Substitutions in a nanobody directed at guanylate kinase

The target is guanylate kinase from Clostridia.

Target sequence: MKGEKYLFVVSGPSGTGKDTVVASLLKKHPEIQHTVSATTRTPREGEKDGINYHFMTVADFEDHLAHDQIVEHTKYCENYYGTLRSEIEGRMALGIPVILVIEVEGAGNIKKMYPGATTIFVLPPDMEELERRLRNRGTENEETIQRRLKRAETEIANSVNYDEHVVNVEVDSCAESIYSIIQFKLKHGAAE

Starting nanobody, numbered sequentially along the chain: DVQLVESGGGLVQAGGSLRLSCAASGFTSSSYWDYWGRQAPGKGREWVSGINVKSGSTAYASSVKGRFTISRDNAKNTLYLQMNNLKPEDTALYYCARLIMEGTLASLYWGQGTQVTVSS

The two are predicted to dock like this:
């Protein structure tokens, strides 16, 4: 599909700070956009359709699913949340760089749908730092922490087929590395 | 002039063994993770195994777990893949990769590959 060079997929293990890094990137470089999610929950006061979320009924959401209009979705507290195909393809058609932050399994699915997209894997500085970040988050027992670390290690081991790798040593610096990748790909990534 | 050169491929009967090597030269930094991947004819690249260079931790694709062993000789800067109990579906071009951290970026380098053919 033409315009796939404008699609950037950011993934990586839990605890690497990928959402925080992308938030920093979007604040500093507003020409780059994140997708507006679709949801079936009712709007809260002050929320506007098409800005905070694409608000829809469960029936509408399920109809979009049935017609292949949702590229990724989850269900939380009886509400659907998902990414509309139009949010990605609309920005691609306009030449607007668009970022999707997603878990590693979903990133693979997006790359199959859009082979010209750039996949970017966010690494921790090392496994000791990832362990420290996971332990600082909460109250999880040793068994759960070790399971998460093993999962993260497996995800890093599986990351060899991602197009780019960045290291989150410091959030703002990591965000600027992603920005540099985006600039390079948009300049040199004409056909795919 | 960084270079990764695989060797040790060849023709082997099902049930047999091979040991692949990947010699690295020209690198000024040590790698973070080293990898083996493979590509069968007409198929996409498949991850096979990875090793964390500092810790020695290893991971394997489910299709090879228990049959293949990744290892390193740090003194020789060489990566190995011991492949036991080979099956015809293991037939592929095998290549190594090296992930090197350069501050906030990590660069992935690939070798050219060595052919492994397993006859039934």
């Amino acid at each position: 599909m033409k315009g796939e060079k404008y699609l950037f997929v950011v993934s990586g293990p839990s605890g690497t700070g990928k959402d925080t890094v992308v938030a920093s990137l979007l604040k500093k470089h507003p020409e780059i956009q994140h997708t507006v999610s679709a949801t079936t929950r009712t709007p809260r006061e002050g929320e506007k359709d098409g800005i905070n979320y694409h608000f829809m009924t469960v029936a509408d959401f399920e109809d979009h699913l049935a017609h292949d209009q949702i590229v990724e979705h989850t269900k939380y507290c009886e509400n659907y949340y998902g990414t509309l195909r139009s949010e990605i393809e609309g920005r691609m058609a306009l030449g607007i760089p668009v970022i999707l932050v997603i878990e590693v399994e979903g990133a693979g699915n997006i790359k199959k749908m859009y082979p010209g997209a750039t996949t970017i894997f966010v690494l921790p500085p090392d496994m000791e730092e990832l362990e420290r970040r996971l332990r600082n988050r909460g109250t999880e027992n040793e068994e759960t922490i070790q399971r998460r670390l093993k999962r993260a290690e497996t995800e890093i081991a599986n990351s060899v087929n991602y197009d780019e790798h960045v290291v989150n040593v410091e959030v703002d610096s990591c965000a600027e590395s992603i920005y540099s990748i985006i600039q390079f790909k948009l300049k040199h990534g004409a056909a795919e | 002039d960084v270079q990764l050169v695989e060797s040790g491929g060849g023709l082997v009967q099902a049930g047999g063994s091979l040991r692949l090597s990947c010699a690295a030269s020209g690198f000024t930094s040590s790698s973070y993770w080293d990898y083996w991947g493979r590509q069968a004819p007409g198929k996409g690249r498949e991850w096979v195994s990875g090793i964390n260079v500092k810790s020695g931790s290893t991971a394997y694709a489910s299709s090879v777990k228990g049959r293949f062993t990744i290892s390193r000789d740090n003194a020789k800067n060489t990566l190995y893949l011991q492949m036991n109990n080979l099956k015809p579906e293991d037939t592929a071009l095998y290549y190594c990769a090296r992930l090197i951290m350069e501050g906030t970026l990590a660069s992935l380098y690939w070798g050219q590959g060595t052919q492994v053919t397993v006859s039934s």

Every structure and binding outcome described here is a computational prediction, not a measurement.

1. The first trial applies Y35W, S55A, L99I and L105K to the starting nanobody, the initial parent sequence. Y35 in CDR1 hydrogen bonds to the backbone of target I156 and rests against A157 and V160, while S55 in CDR2 grazes target E153. In CDR3, L99 contacts target H165, and L105 contacts target S177 and I181. The variant ranks lower and is dropped. W35 bonds to the backbone of target A157 instead, K105 makes no lasting contact, and binder T104 loses its backbone bond to target V167. Putting a charge beside nonpolar I181 may contribute, although no substitution is isolated.

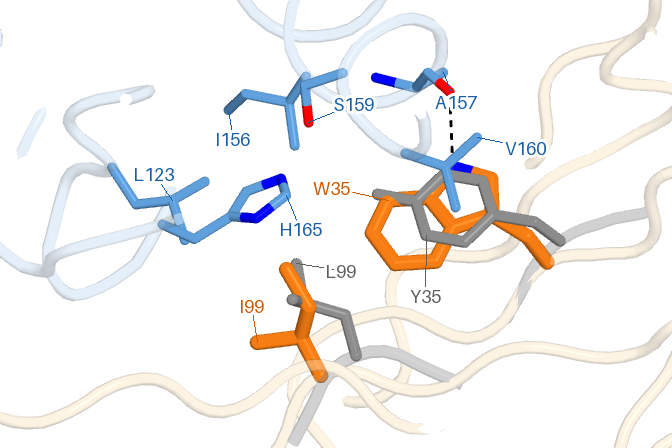
Y35W and L99I, with old side chains gray and new ones orange, near target L123, I156, A157, V160 and H165 in blue. Dashes in these pictures mark polar contacts in a single prediction; the text goes by what most predictions agree on, which may be fewer bonds.

2. Y35M and S55N revisit two of those positions, together with A106L in CDR3. A106 lies against target H165, a strand residue, and their backbones share a hydrogen bond. The combination is predicted to be severely damaging and is discarded. The nanobody cannot be placed reliably, so the cause is uncertain, but leucine may crowd the paired backbones.

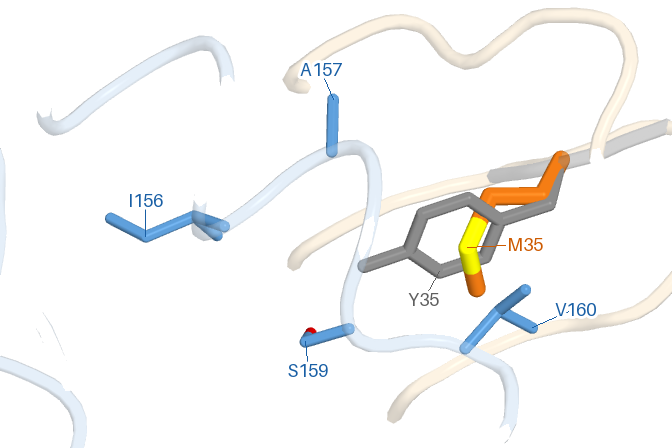
Y35M overlaid on the parent's pose, with target I156, A157, S159 and V160.

3. L105I moves the branch point of the side chain that meets S177 and I181 on a target helix. This substitution is expected to enhance affinity and enters the parent sequence. I105 stays against S177 but no longer packs against I181. With no new contact appearing, the gain is unexplained.

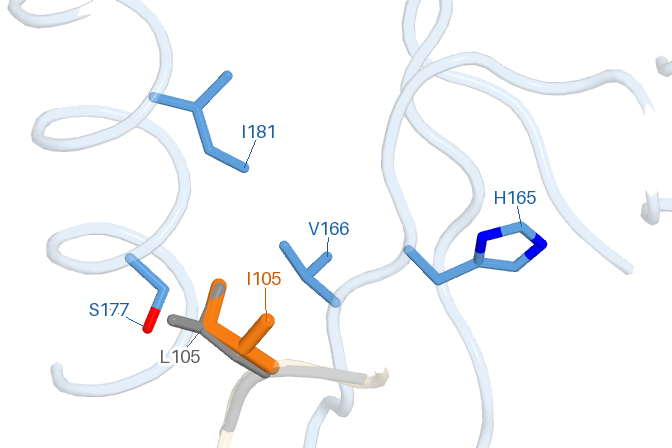
L105I beside target H165, V166, S177 and I181.

4. Y32L replaces a CDR1 ring that, in the current parent, brushes target L123, P124, D126, M127 and I156. The variant ranks far worse, so tyrosine stays. L32 finds no steady partner, and binder M101 loses contact with target P125. The broad ring probably fills space and supports neighboring CDR3 in a way that leucine cannot.

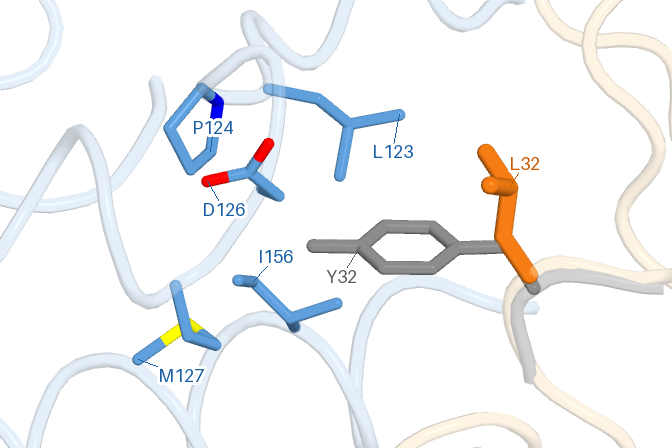
Y32L with target L123, P124, D126, M127 and I156.

5. S55D puts a carboxylate on the CDR2 position that lightly touches target E153. It is expected to reduce affinity and is not kept. D55 sits close to the glutamate, making repulsion between the negative charges the likely cause.

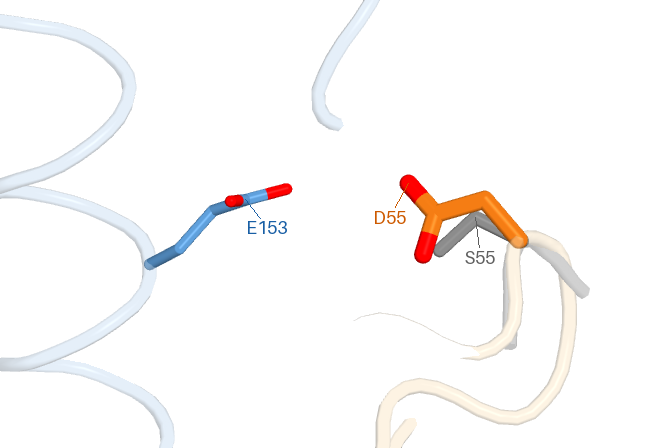
S55D next to target E153.

6. Y35V exchanges the tyrosine that bonds to the backbone of target I156 and covers A157 and V160 for a small, branched residue. The change is predicted to be advantageous and is carried forward. V35 gives up the hydrogen bond but keeps the nonpolar contacts. Framework W47 shifts from target V160 to T154, the backbone of binder T58 bonds to target K150, and binder L99 reaches target L123. A compact side chain may let the surrounding surfaces settle together.

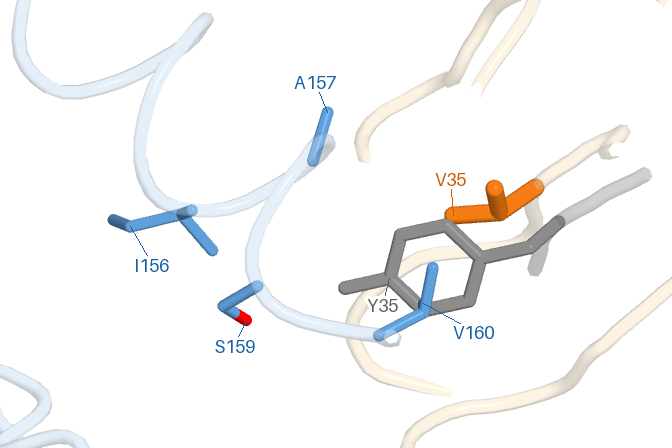
Y35V facing target I156, A157, S159 and V160.

7. A106G removes the methyl group from the residue paired with target H165. The substitution is predicted to be tolerated, ranking about level with the parent sequence, which stays unchanged. The hydrogen bond persists, and binder M101 gains contact with target L123. Position 106 seems to contribute mainly through its backbone.

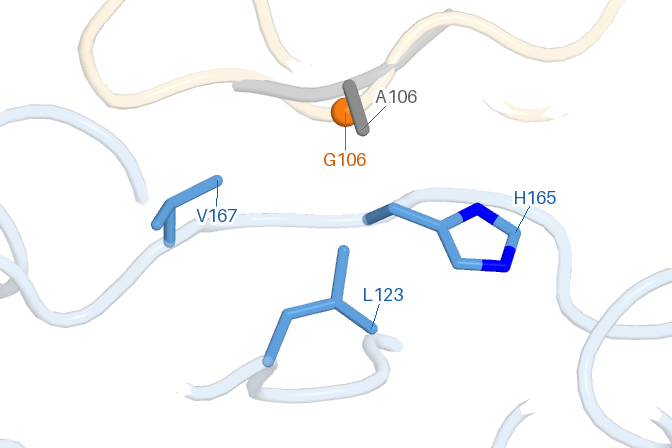
A106G with target L123, H165 and V167.

8. A106G returns alongside W33Y and S107T. W33 in CDR1 lies across E153, I156 and A157 on a target helix, whereas S107 in CDR3 has no regular target contact. This variant ranks higher and becomes the parent sequence. Y33 keeps the contacts with I156 and A157 and hydrogen bonds to both the side chain and backbone of E153. G106 retains its backbone bond, and T107 remains unengaged. Binder K54 gains a salt bridge to target D126, and binder Y32 engages target L123 and P124, although binder W47 and S57 lose hydrogen bonds. The new hydroxyl plausibly helps, but its effect cannot be separated from the accompanying changes.

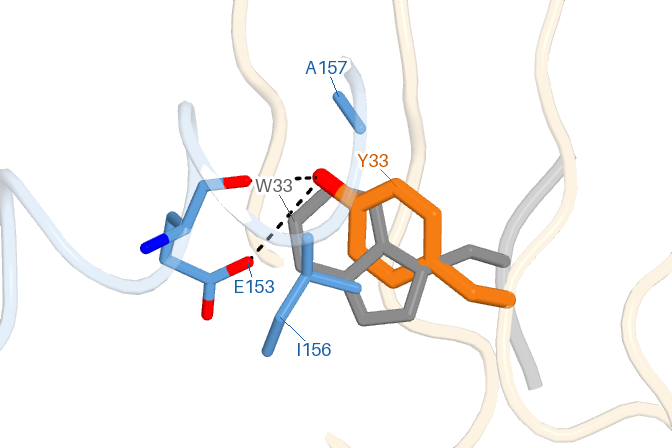
W33Y against target E153, I156 and A157.

9. This trial combines V53G in CDR2 with I100V, M101L and I105M in CDR3. Neither V53 nor I100 steadily touches the target. M101 contacts target P125 and V167, and I105 now only skims target H165, V166, V167 and S177. The variant is predicted to bind more tightly, and all four substitutions are adopted. L101 sits against target L123 and V167, while M105 reaches target I181. Binder S57 regains a bond to target E153, as binder Y32 and Y33 lose theirs to the target backbone. Better nonpolar packing by CDR3 is a reasonable explanation, though the individual contributions are unknown.

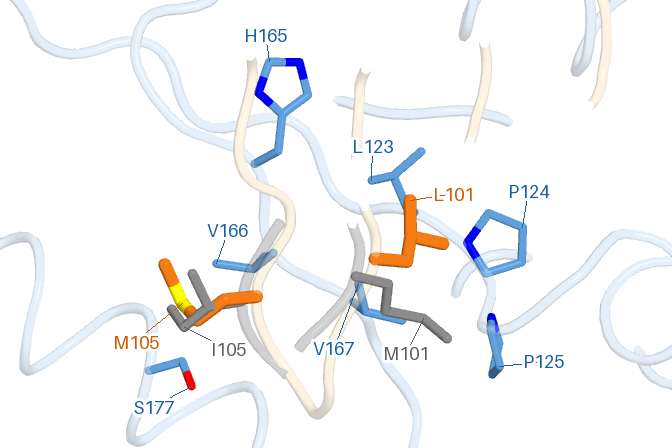
I105M and M101L near target L123, P125, H165, V167 and S177.

10. K54Y, L99V and G106T alter three contact points. K54 in CDR2 forms salt bridges with target D126 and E128, L99 rests on target L123 and H165, and G106 pairs with the H165 backbone. The result ranks much lower, leaving the parent sequence in place. No dependable binding arrangement emerges. Lost charge pairing, shorter reach at 99 and crowding at 106 are all possible causes.

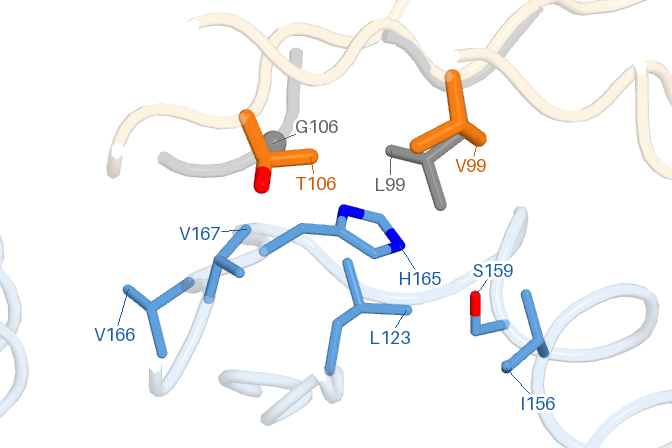
L99V and G106T overlaid on the parent's pose, with target L123, I156, H165 and V167.

11. Y33V, K54T, L99M and L101I are made together. Y33 touches target I156, K54 pairs with target D126 and E128, and the two leucines cover target L123, H165 and V167. The set is expected to reduce affinity sharply and is rejected. M99 preserves its predecessor's contacts, but T54 loses the salt bridges, I101 loses L123, and V33 meets target A157 instead. Binder M105 also slips from target I181 to V166. The loss may be partly electrostatic and partly a matter of fit.

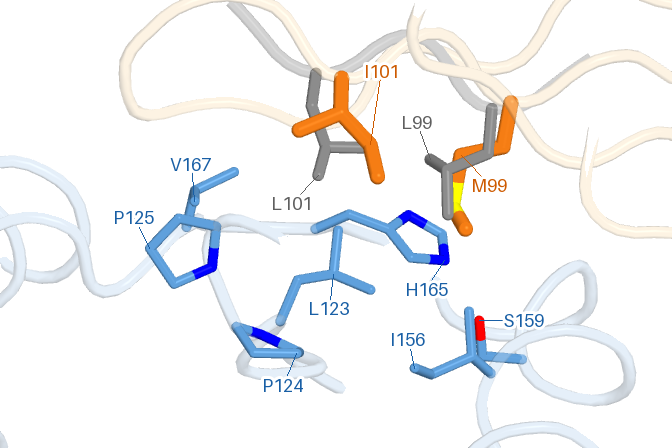
L99M and L101I with target L123, P125, H165 and V167.

12. N52H enlarges a CDR2 residue in glancing contact with target M127 and E153. The variant is predicted to bind more weakly, so asparagine remains. H52 does settle against M127, and the contacts offer no clear reason for the decline.

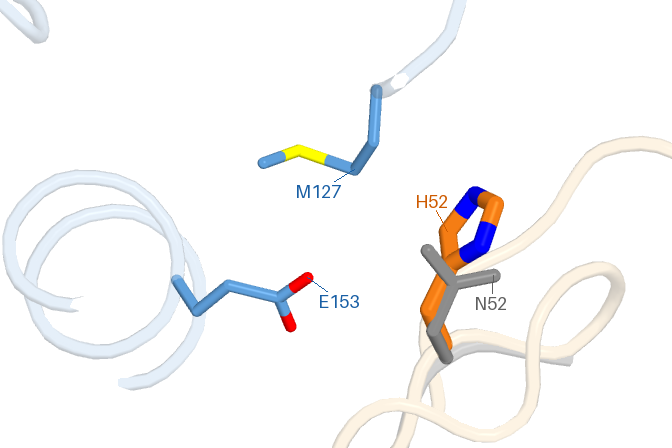
N52H near target M127 and E153.

13. G106I adds a branched side chain where the binder backbone pairs with target H165. It ranks worse and is not retained. I106 contacts target L123, H165 and V167, but its backbone bond disappears, as does that between binder T104 and target V167. Binder L99 and L101 also lose L123. The added bulk appears to wedge CDR3 away from the target strand, costing more than the new packing returns.

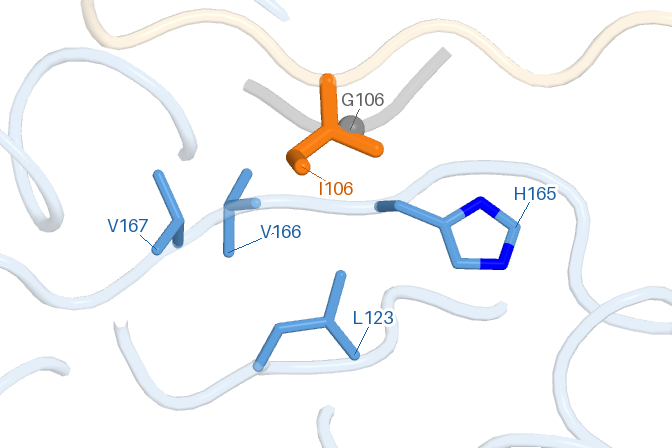
G106I with target L123, H165, V166 and V167.

14. G103A, G106K and L108T all fall in CDR3. G103 grazes target V167 and V169, G106 bonds to target H165, and L108 lies on target V160 and H165. Together they are predicted to be highly damaging, and none is kept. The nanobody moves to a different site, where K106 forms a salt bridge with target E4 and T108 contacts target M1 and A93. These contacts probably reflect disruption of the original interface more than a useful alternative.

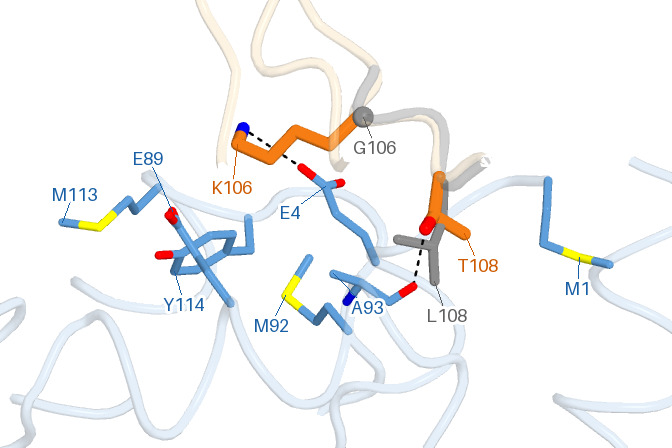
G106K and L108T, with the parent overlaid on the new pose, near target M1, E4, A93 and Y114.

15. L101V, M105D, G106H and L108Q again change CDR3. L101 contacts target L123 and V167, M105 contacts target I181, and G106 and L108 both meet target H165. The variant ranks far below the parent sequence and is set aside. Again the nanobody relocates, with D105 pairing with target K2, H106 bonding to target E4, and Q108 meeting target M1 and A93. Polar side chains presumably suit the original, largely nonpolar patch poorly.

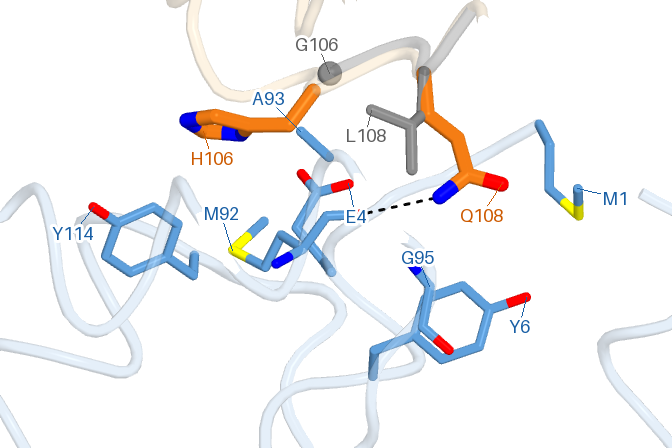
G106H and L108Q, with the parent overlaid on the new pose, near target M1, E4, M92, A93 and Y114.

16. This trial introduces V35K, L99E, T104K and L108F. V35 touches target A157 and V160, while L99 and L108 flank target H165. T104 pairs with the backbone of target V167, contacts S173 and hydrogen bonds to S177. A large loss of affinity is expected, and the parent sequence stands. The predictions settle on no trustworthy complex, possibly because three charged groups would be buried at once.

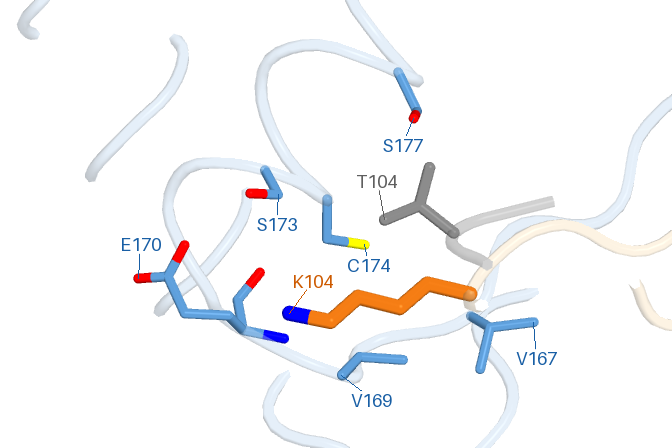
T104K overlaid on the parent's pose, with target V167, S173, C174 and S177.

17. L99H alone replaces the leucine lying against target L123 and H165. It is predicted to be severely damaging, so leucine is retained. The variant's position on the target is too uncertain to assign contacts. A rigid, polar ring probably fits poorly into this nonpolar space.

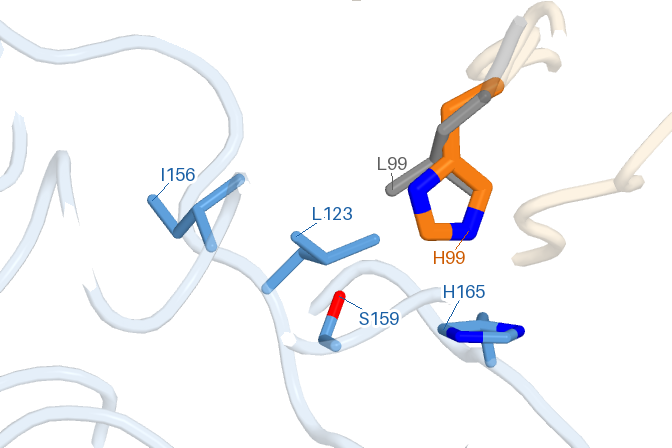
L99H with target L123, I156, S159 and H165.

The best design overall comes from trial 9 and ranks far higher than the start. It carries W33Y, Y35V, V53G, I100V, M101L, L105M, A106G and S107T.

Final sequence: DVQLVESGGGLVQAGGSLRLSCAASGFTSSSYYDVWGRQAPGKGREWVSGINGKSGSTAYASSVKGRFTISRDNAKNTLYLQMNNLKPEDTALYYCARLVLEGTMGTLYWGQGTQVTVSS

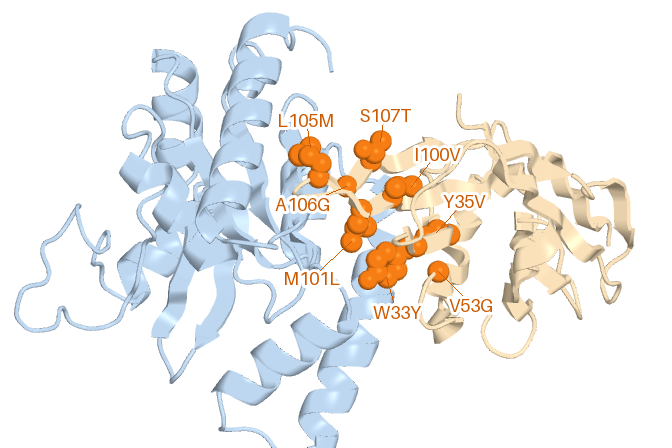
The final complex, with the target pale blue, the binder pale orange and side chains that differ from the start as orange spheres.

The predictions favor a CDR3 that runs closely along the target strand, with the backbones of binder T104 and G106 bonded to target V167 and H165. Position 106 should be small, either glycine or alanine. Around it, binder leucines 99, 101 and 108 cover target L123, V160, H165 and V167, and a nonpolar residue at 105 faces the helix bearing target S177 and I181. Every variant that replaces L99 ranks lower, although only histidine is tested alone.

Elsewhere on the binder, the predictions favor tyrosine over leucine at 32 and a compact valine at 35 against target A157 and V160, with framework W47 and W110 on the same helix. The best design also sets Y33 against target I156, bonds S57 to target E153 and pairs K54 with target D126 and E128, though none of these is tested separately. The changes to avoid are a negative charge near target E153, histidine at binder position 52, bulk at 106, and charged or polar replacements for the nonpolar contacts of CDR3.